Mutational analysis of an antibody Fv designed against a bacterial DUF2442 domain-containing protein

Target sequence: MNSLEVEARTRKVWFDEENLWLLLYDGRQLSVPLSFFPRLLHATAEQRANLTISGGGTGLHWDEIDEDISVRGLLLGYGDQTVDRKNQAATG

Starting Fv sequence: VH: EVTLKESGPALVKPTQTLTLTCTFSGFSLSTGGTRVGWIRQPPGKALEWLANINRTDGKDYNPSLKNRLTISKDTSKNQVVLTMTNMDPVDTATYYCAREYYRAFAVWGQGTMVTVSS VL: DIQMTQSPSSLSASVGDRVTITCLASEDIDSKLAWYQQKPGKAPKLLIYAASSLASGVPSRFSGSGSGTDYTLTISSLQPEDFATYYCQQGGTTPWTFGGGTKVEIK

In silico complex, binder last:
Amino acid sequence: MNSLEVEARTRKVWFDEENLWLLLYDGRQLSVPLSFFPRLLHATAEQRANLTISGGGTGLHWDEIDEDISVRGLLLGYGDQTVDRKNQAATG
Amino acid sequence: EVTLKESGPALVKPTQTLTLTCTFSGFSLSTGGTRVGWIRQPPGKALEWLANINRTDGKDYNPSLKNRLTISKDTSKNQVVLTMTNMDPVDTATYYCAREYYRAFAVWGQGTMVTVSS
Amino acid sequence: DIQMTQSPSSLSASVGDRVTITCLASEDIDSKLAWYQQKPGKAPKLLIYAASSLASGVPSRFSGSGSGTDYTLTISSLQPEDFATYYCQQGGTTPWTFGGGTKVEIK
């Protein structure tokens, strides 16, 4: 809960073969398995690089592959594990 | 060839709502990977980003103006619309729409001058 | 919001001069920096993106450099058509923010 009380804002994003990585402005690093995000797992390097960071660092958007990630959601451990894209858009 | 063009009123009275339309060609929001954004420039002053929108209705606003701005789109007409409420003389500026790609503005419209005065 | 400090605000130069303009970002923007040229009465034109990548159709006398928070636009040999105002823009995160501009004038 302390990490959720501190504003989590992303400075930069990178990938390795297994993970999505974030560096936050407060110095924390977060890794998340790409298996949680199949669209990113299967994306090309160019598609992964076409990223918009919004809200001063709270949102990550890959418009080309329709992937949107909340940094707060990553800290809570949420991923795209079981949810239909249509249902996610309807709740957003 | 990618082009964008702004249209709307040249003169608005204080407190009125401004509505601007960006009509573009040579690309479509439906293809993804791009956004259409709005930027303004007061006479003789620096550029200020206002808002953008993507194909899935994802929107972002300048937080300093967030309560006054609404952005929307009509993908079938290749149009993006910006609405700004409670206009004030300090909002006098040239308003541009532009194609946002890879976090930069690659192609700009010619701009439309909006004067706010009684 | 990421603040962009651009310097100088204006400069005078002669045709053939080497011109250097700087932008400092208040936070690391990971080389997500663009440079624009704007002539009076015209829309801005993209010159450089991603700190150092030259936009299509832009003459090679324009170059960009820098990383982290410190970025530079260089015009290696100023030409008559280069007298304009130049702006940097950060693409680290929204809101996108611009430098205050550098007006390049004929000496």

In the starting model, the site comprised the target's Thr52–Ser54 strand and flanking loops, an acidic patch (Asp63, Glu64 and Asp66), and Arg11, Lys12 and Tyr25. All structures and binding effects described here, however plausible, were computed rather than measured. Residues are numbered sequentially along each chain. Each round mutated the current lead, initially the starting design.

Round 1. Heavy-chain p.Arg55Lys was paired with light-chain p.Asp30Glu. The CDR-H2 arginine had formed a salt bridge with target Asp66 and hydrogen bonds to the Asp63 and Glu64 backbone; the CDR-L1 aspartate had rested against target Lys12. Following these mutations, the Fv was predicted to bind far more weakly. No reliable complex was obtained. Lysine keeps the charge but may not reproduce arginine's hydrogen bonds, although neither mutation was isolated.

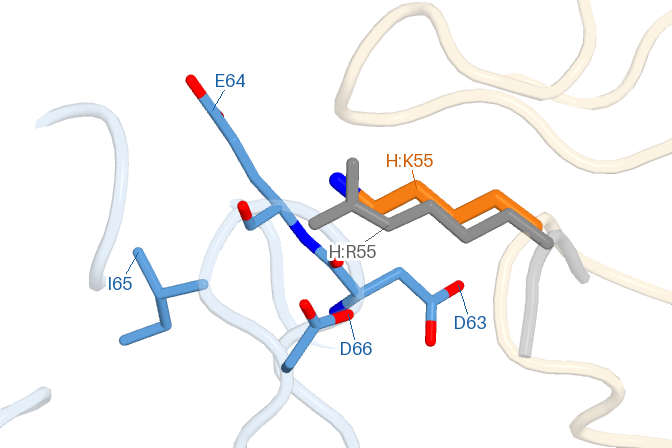
Heavy-chain p.Arg55Lys, overlaid on the earlier pose, with the old side chain gray, the new one orange and target Asp63–Asp66 blue. The close-ups each come from a single predicted structure, whose polar contacts are dashed; some don't hold up in repeat predictions, and the text doesn't count them.

Round 2. Heavy-chain p.Gly32Glu and p.Arg55Tyr accompanied light-chain p.Glu27Thr. The CDR-H1 glycine had grazed target Asp63 and Glu64, the arginine had engaged the same patch, and the CDR-L1 glutamate had contacted target Tyr25. This variant was expected to bind much less avidly than the current lead. Its placement was uncertain, but adding an acid and removing a base beside target carboxylates plausibly caused repulsion.

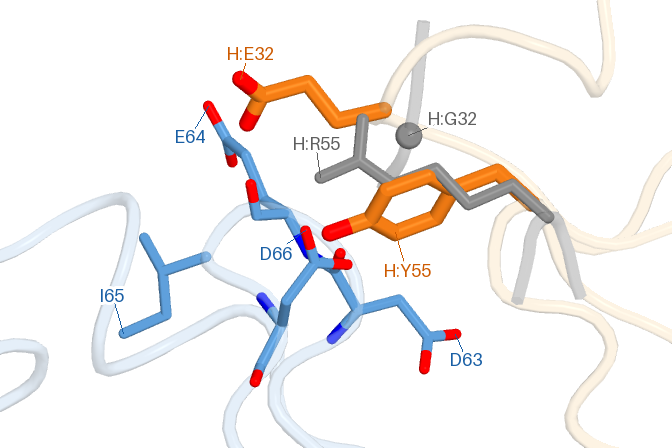
Heavy-chain p.Arg55Tyr and p.Gly32Glu, overlaid on the earlier pose beside target Asp63–Asp66.

Round 3. Heavy-chain p.Gly33Arg and p.Arg35Leu were combined with light-chain p.Thr94Ala. In CDR-H1, the glycine backbone had hydrogen-bonded to target Asn50 and the arginine had paired with target Asp63. The CDR-L3 threonine had lain against target Ser54, bonding to the backbone of Ile53, Gly55 and Gly56. The computed effect on binding was severely detrimental. Loss of the salt bridge may have contributed, but no dependable model was available to show this.

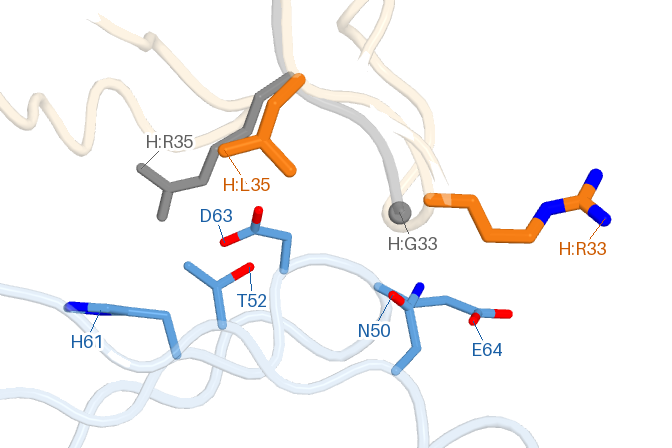
Heavy-chain p.Gly33Arg and p.Arg35Leu, overlaid on the earlier pose near target Asn50, Thr52 and Asp63.

Round 4. Heavy-chain p.Gly32Tyr and light-chain p.Thr94Ser replaced the glycine bordering target Asp63 and Glu64 and the threonine running along target Ile53–Gly56. If tested, the variant was expected to come out far behind the current lead. Its contacts could not be assigned reliably. The aromatic ring may have been too bulky, or threonine's methyl group may have helped shape CDR-L3.

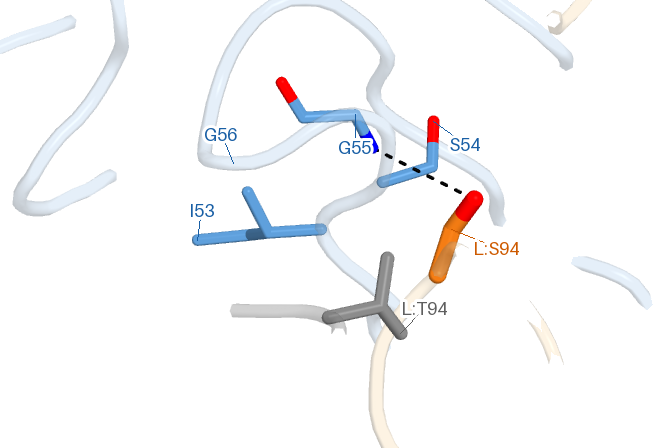
Light-chain p.Thr94Ser beside target Ile53–Gly56.

Round 5. Heavy-chain p.Arg55Ser and p.Tyr102Arg were made with light-chain p.Thr94Tyr. The original residues had met the target's acidic patch, Asn50 and Ile53–Gly56, respectively. Against the current lead, the variant lost heavily on predicted affinity. No convincing binding mode emerged, possibly because two hydrogen-bonding positions had changed at once. The starting design remained the lead.

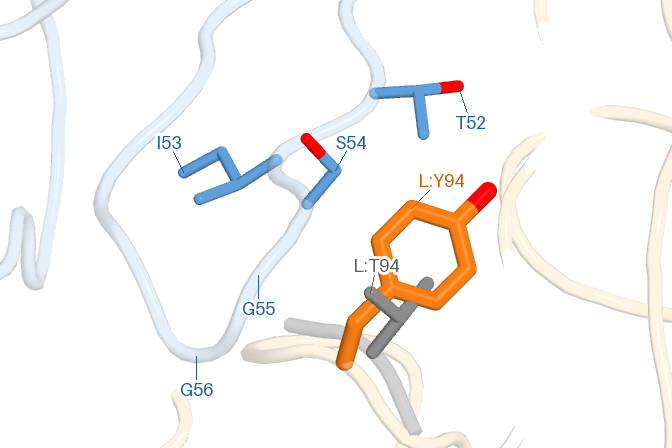
Light-chain p.Thr94Tyr, overlaid on the earlier pose along target Thr52–Gly56.

Round 6. Heavy-chain p.Tyr102Arg was paired with light-chain p.Gly92Tyr. The CDR-H3 tyrosine had leaned on target Asn50, while the CDR-L3 glycine had scarcely reached target Ile53. Carrying both mutations, the Fv was predicted to attach far more firmly and became the current lead. Heavy-chain Arg102 kept the Asn50 contact and added a salt bridge to target Glu46. Light-chain Tyr92 lay against target Arg11 and hydrogen-bonded to its backbone. Charge pairing and better filling of the interface probably outweighed losses elsewhere, including the bond from heavy-chain Gly33 to target Asn50.

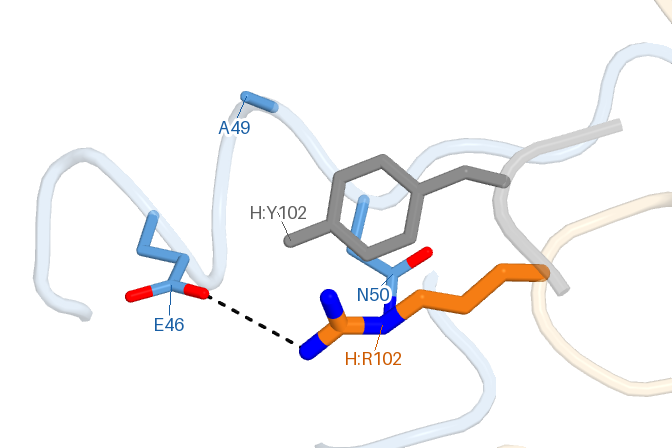
Heavy-chain p.Tyr102Arg with target Glu46, Ala49 and Asn50.

Round 7. Heavy-chain p.Thr56Asn altered a CDR-H2 residue touching target Asp66, and light-chain p.Thr94Val altered the threonine along target Ile53–Gly56. Following these mutations, modelled binding was much weaker, and the complex could not be placed with confidence. Valine resembles threonine in shape but lacks its hydroxyl, suggesting a role for that group, although the heavy-chain mutation could also have been responsible.

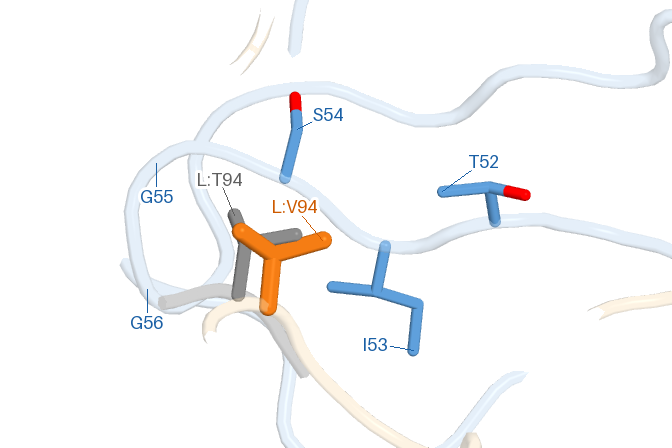
Light-chain p.Thr94Val beside target Thr52–Gly56.

Round 8. Heavy-chain p.Gly32Pro alone replaced the glycine that skimmed target Asp63 and Glu64. The variant was expected to bind more avidly than the current lead and replaced it. The proline settled against target Glu64, and heavy-chain Arg103 gained contact with target Thr52. A compact, uncharged ring may have stiffened CDR-H1 while adding surface, without the charge or bulk of the glutamate and tyrosine tried earlier.

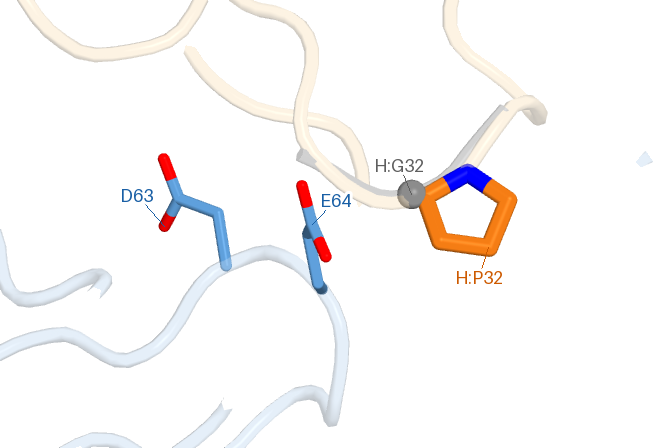
Heavy-chain p.Gly32Pro near target Asp63 and Glu64, with the previous binder overlaid on the new pose.

Round 9. Heavy-chain p.Arg102Tyr reverted an arginine that now bridged to target Glu46 and Glu64 while touching Asn50. The predicted effect on binding was detrimental. Tyrosine retained only the Asn50 contact, and heavy-chain Arg103 lost its packing against target Leu51 and Thr52. The salt bridges therefore appeared useful in this background.

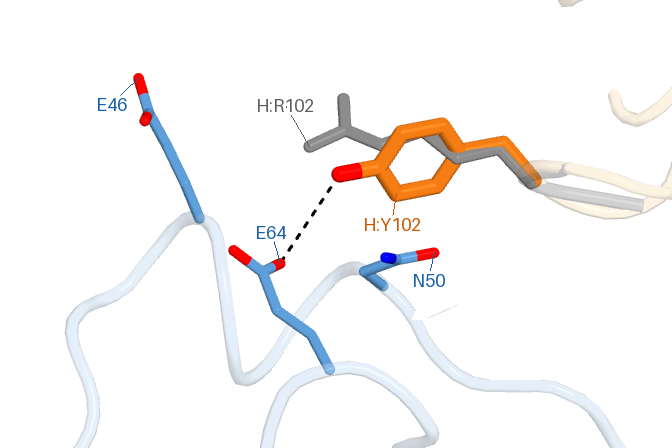
Heavy-chain p.Arg102Tyr with target Glu46, Asn50 and Glu64.

Round 10. Heavy-chain p.Arg103Ser shortened a CDR-H3 residue that had hydrogen-bonded to target Asn50 and the Leu51 backbone while lying across Leu51 and Thr52. In a test, this variant was expected to fall behind the current lead. Serine made only glancing contact and was probably too short to bond there. A new hydrogen bond from light-chain Lys32 to the target Ala49 backbone apparently did not compensate.

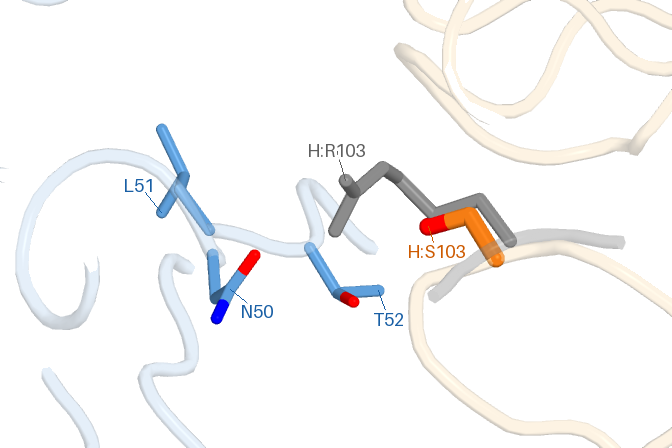
Heavy-chain p.Arg103Ser beside target Asn50–Thr52.

Round 11. Heavy-chain p.Arg102Gly removed the side chain that reached target Glu46, Glu64 and Asn50. Against the current lead, the variant lost on computed affinity. Glycine held no persistent contact, and heavy-chain Arg103 no longer rested on target Leu51. As in round 9, lost charge pairing was a likely cause.

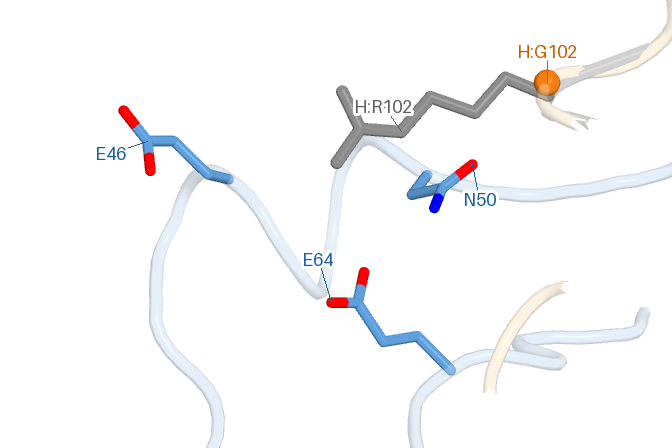
Heavy-chain p.Arg102Gly with target Glu46, Asn50 and Glu64.

Round 12. Heavy-chain p.Arg35Gly and p.Asp60Thr accompanied light-chain p.Tyr92Trp. The arginine had paired with target Asp63, the CDR-H2 aspartate had met target Ser54 and the Gly55 backbone, and the tyrosine had engaged target Arg11 and Ile53. Carrying these mutations, the Fv was predicted to attach far less firmly. Both heavy-chain positions largely disengaged, while the tryptophan contacted target Leu51–Ile53. Target Asp63 lost its salt bridge and lay near heavy-chain Glu100, suggesting repulsion, though the three effects were not separable.

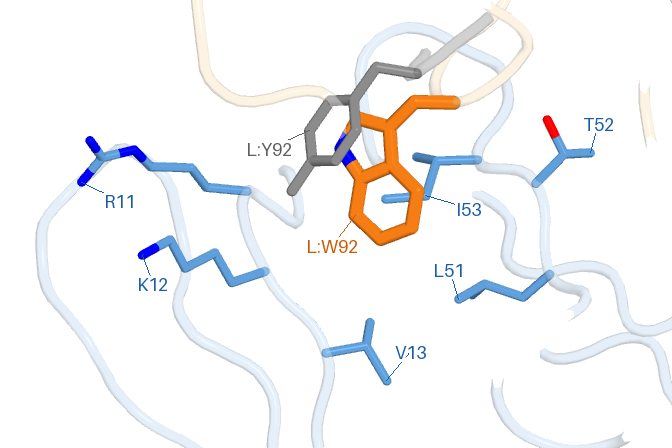
Light-chain p.Tyr92Trp with target Arg11–Val13 and Leu51–Ile53.

Round 13. Heavy-chain p.Arg102Tyr was combined with light-chain p.Thr93His. The arginine had bridged to target Glu46 and Glu64, and the CDR-L3 threonine had sat against target Ile53 and Gly56. Following these mutations, the Fv was predicted to bind more weakly. Histidine kept the threonine's contacts and added packing and a hydrogen bond with target Tyr25. The CDR-H3 losses of round 9 recurred, however, and presumably dominated.

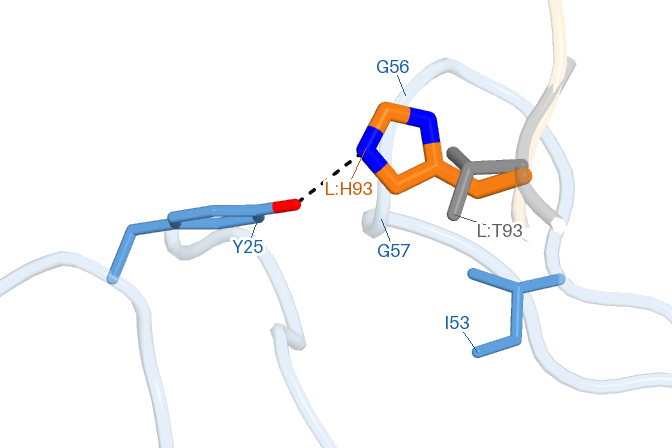
Light-chain p.Thr93His with target Tyr25, Ile53 and Gly56.

Round 14. Heavy-chain p.Arg102Tyr and p.Arg103Asn were made with light-chain p.Thr93His. Together the arginines had engaged target Glu46, Glu64 and Asn50–Thr52; the threonine had touched target Ile53 and Gly56. The variant was expected to bind more avidly than the current lead, and all three mutations were retained. Heavy-chain Asn103 hydrogen-bonded to target Thr52 and the Leu51 backbone, while heavy-chain Tyr102 contacted target Asn50. Light-chain His93 nestled among target Arg11, Tyr25 and Ile53, bonding to the Arg11 backbone, and light-chain Asp28 gained a salt bridge to target Lys12. Only p.Arg103Asn distinguished this variant from round 13, which isolated its benefit in that background. Asparagine, longer than serine but more compact than arginine, may have preserved hydrogen bonding while letting the light chain seat better.

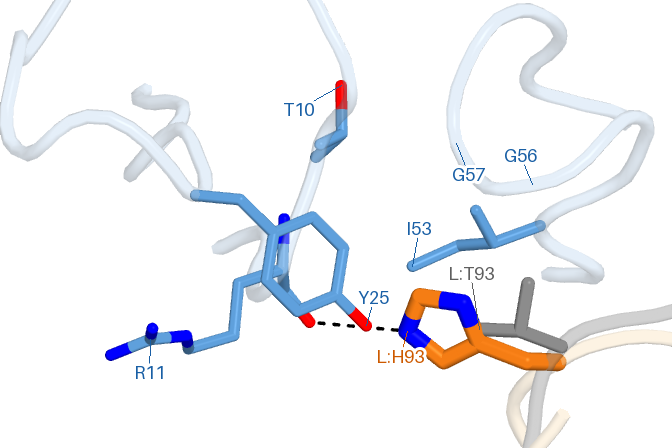
Light-chain p.Thr93His with target Arg11, Tyr25 and Ile53.

Round 15. Heavy-chain p.Gly33Asp was paired with light-chain p.His93Thr. The glycine had lightly brushed target Asp63 and Glu64, and the histidine had contacted target Arg11, Tyr25 and Ile53. If tested, the variant was expected to finish far behind the current lead. The aspartate bonded to the target Glu64 backbone but approached that residue's negative charge, while the threonine reached only target Ile53 and Gly56. Heavy-chain Asn54 released target Asp63, and the salt bridge to target Lys12 disappeared. Repulsion and reduced packing may both have contributed.

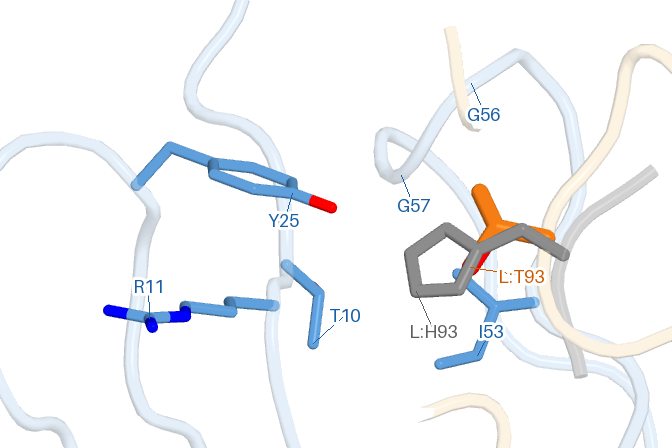
Light-chain p.His93Thr with target Arg11, Tyr25, Ile53 and Gly56.

The best design overall came from round 14 and was predicted to bind far more strongly than the start, with a confidently modelled interface. It carried heavy-chain p.Gly32Pro and p.Arg103Asn and light-chain p.Gly92Tyr and p.Thr93His, with heavy-chain position 102 restored to tyrosine.

Final Fv sequence: VH: EVTLKESGPALVKPTQTLTLTCTFSGFSLSTPGTRVGWIRQPPGKALEWLANINRTDGKDYNPSLKNRLTISKDTSKNQVVLTMTNMDPVDTATYYCAREYYNAFAVWGQGTMVTVSS VL: DIQMTQSPSSLSASVGDRVTITCLASEDIDSKLAWYQQKPGKAPKLLIYAASSLASGVPSRFSGSGSGTDYTLTISSLQPEDFATYYCQQGYHTPWTFGGGTKVEIK

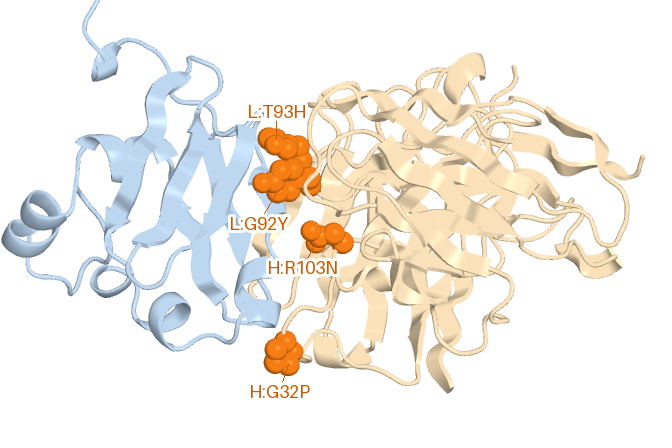
The final complex, with the target pale blue, the binder pale orange and side chains differing from the start as orange spheres.

At the target's acidic patch, the predictions favored heavy-chain Arg35 and Asn54 facing target Asp63, heavy-chain Arg55 facing target Asp66, and a compact heavy-chain Pro32 against target Glu64. Along the central strand, they favored a polar side chain at heavy-chain position 103 long enough to reach target Leu51 and Thr52, with light-chain Thr94 pairing with the target Ile53 backbone and light-chain Trp96 covering target Thr52. Rings capable of hydrogen bonding, light-chain Tyr92 and His93, suited the surface formed by target Arg11–Val13, Tyr25 and Ile53. Heavy-chain position 102 depended on context: arginine was preferred beside Arg103, but tyrosine served in the best design beside Asn103.

The predictions disfavored very small residues at heavy-chain positions 102 and 103. They also argued against acids at heavy-chain positions 32 and 33 and against replacing heavy-chain Arg35, heavy-chain Arg55 or light-chain Thr94, although those changes were examined only alongside other mutations.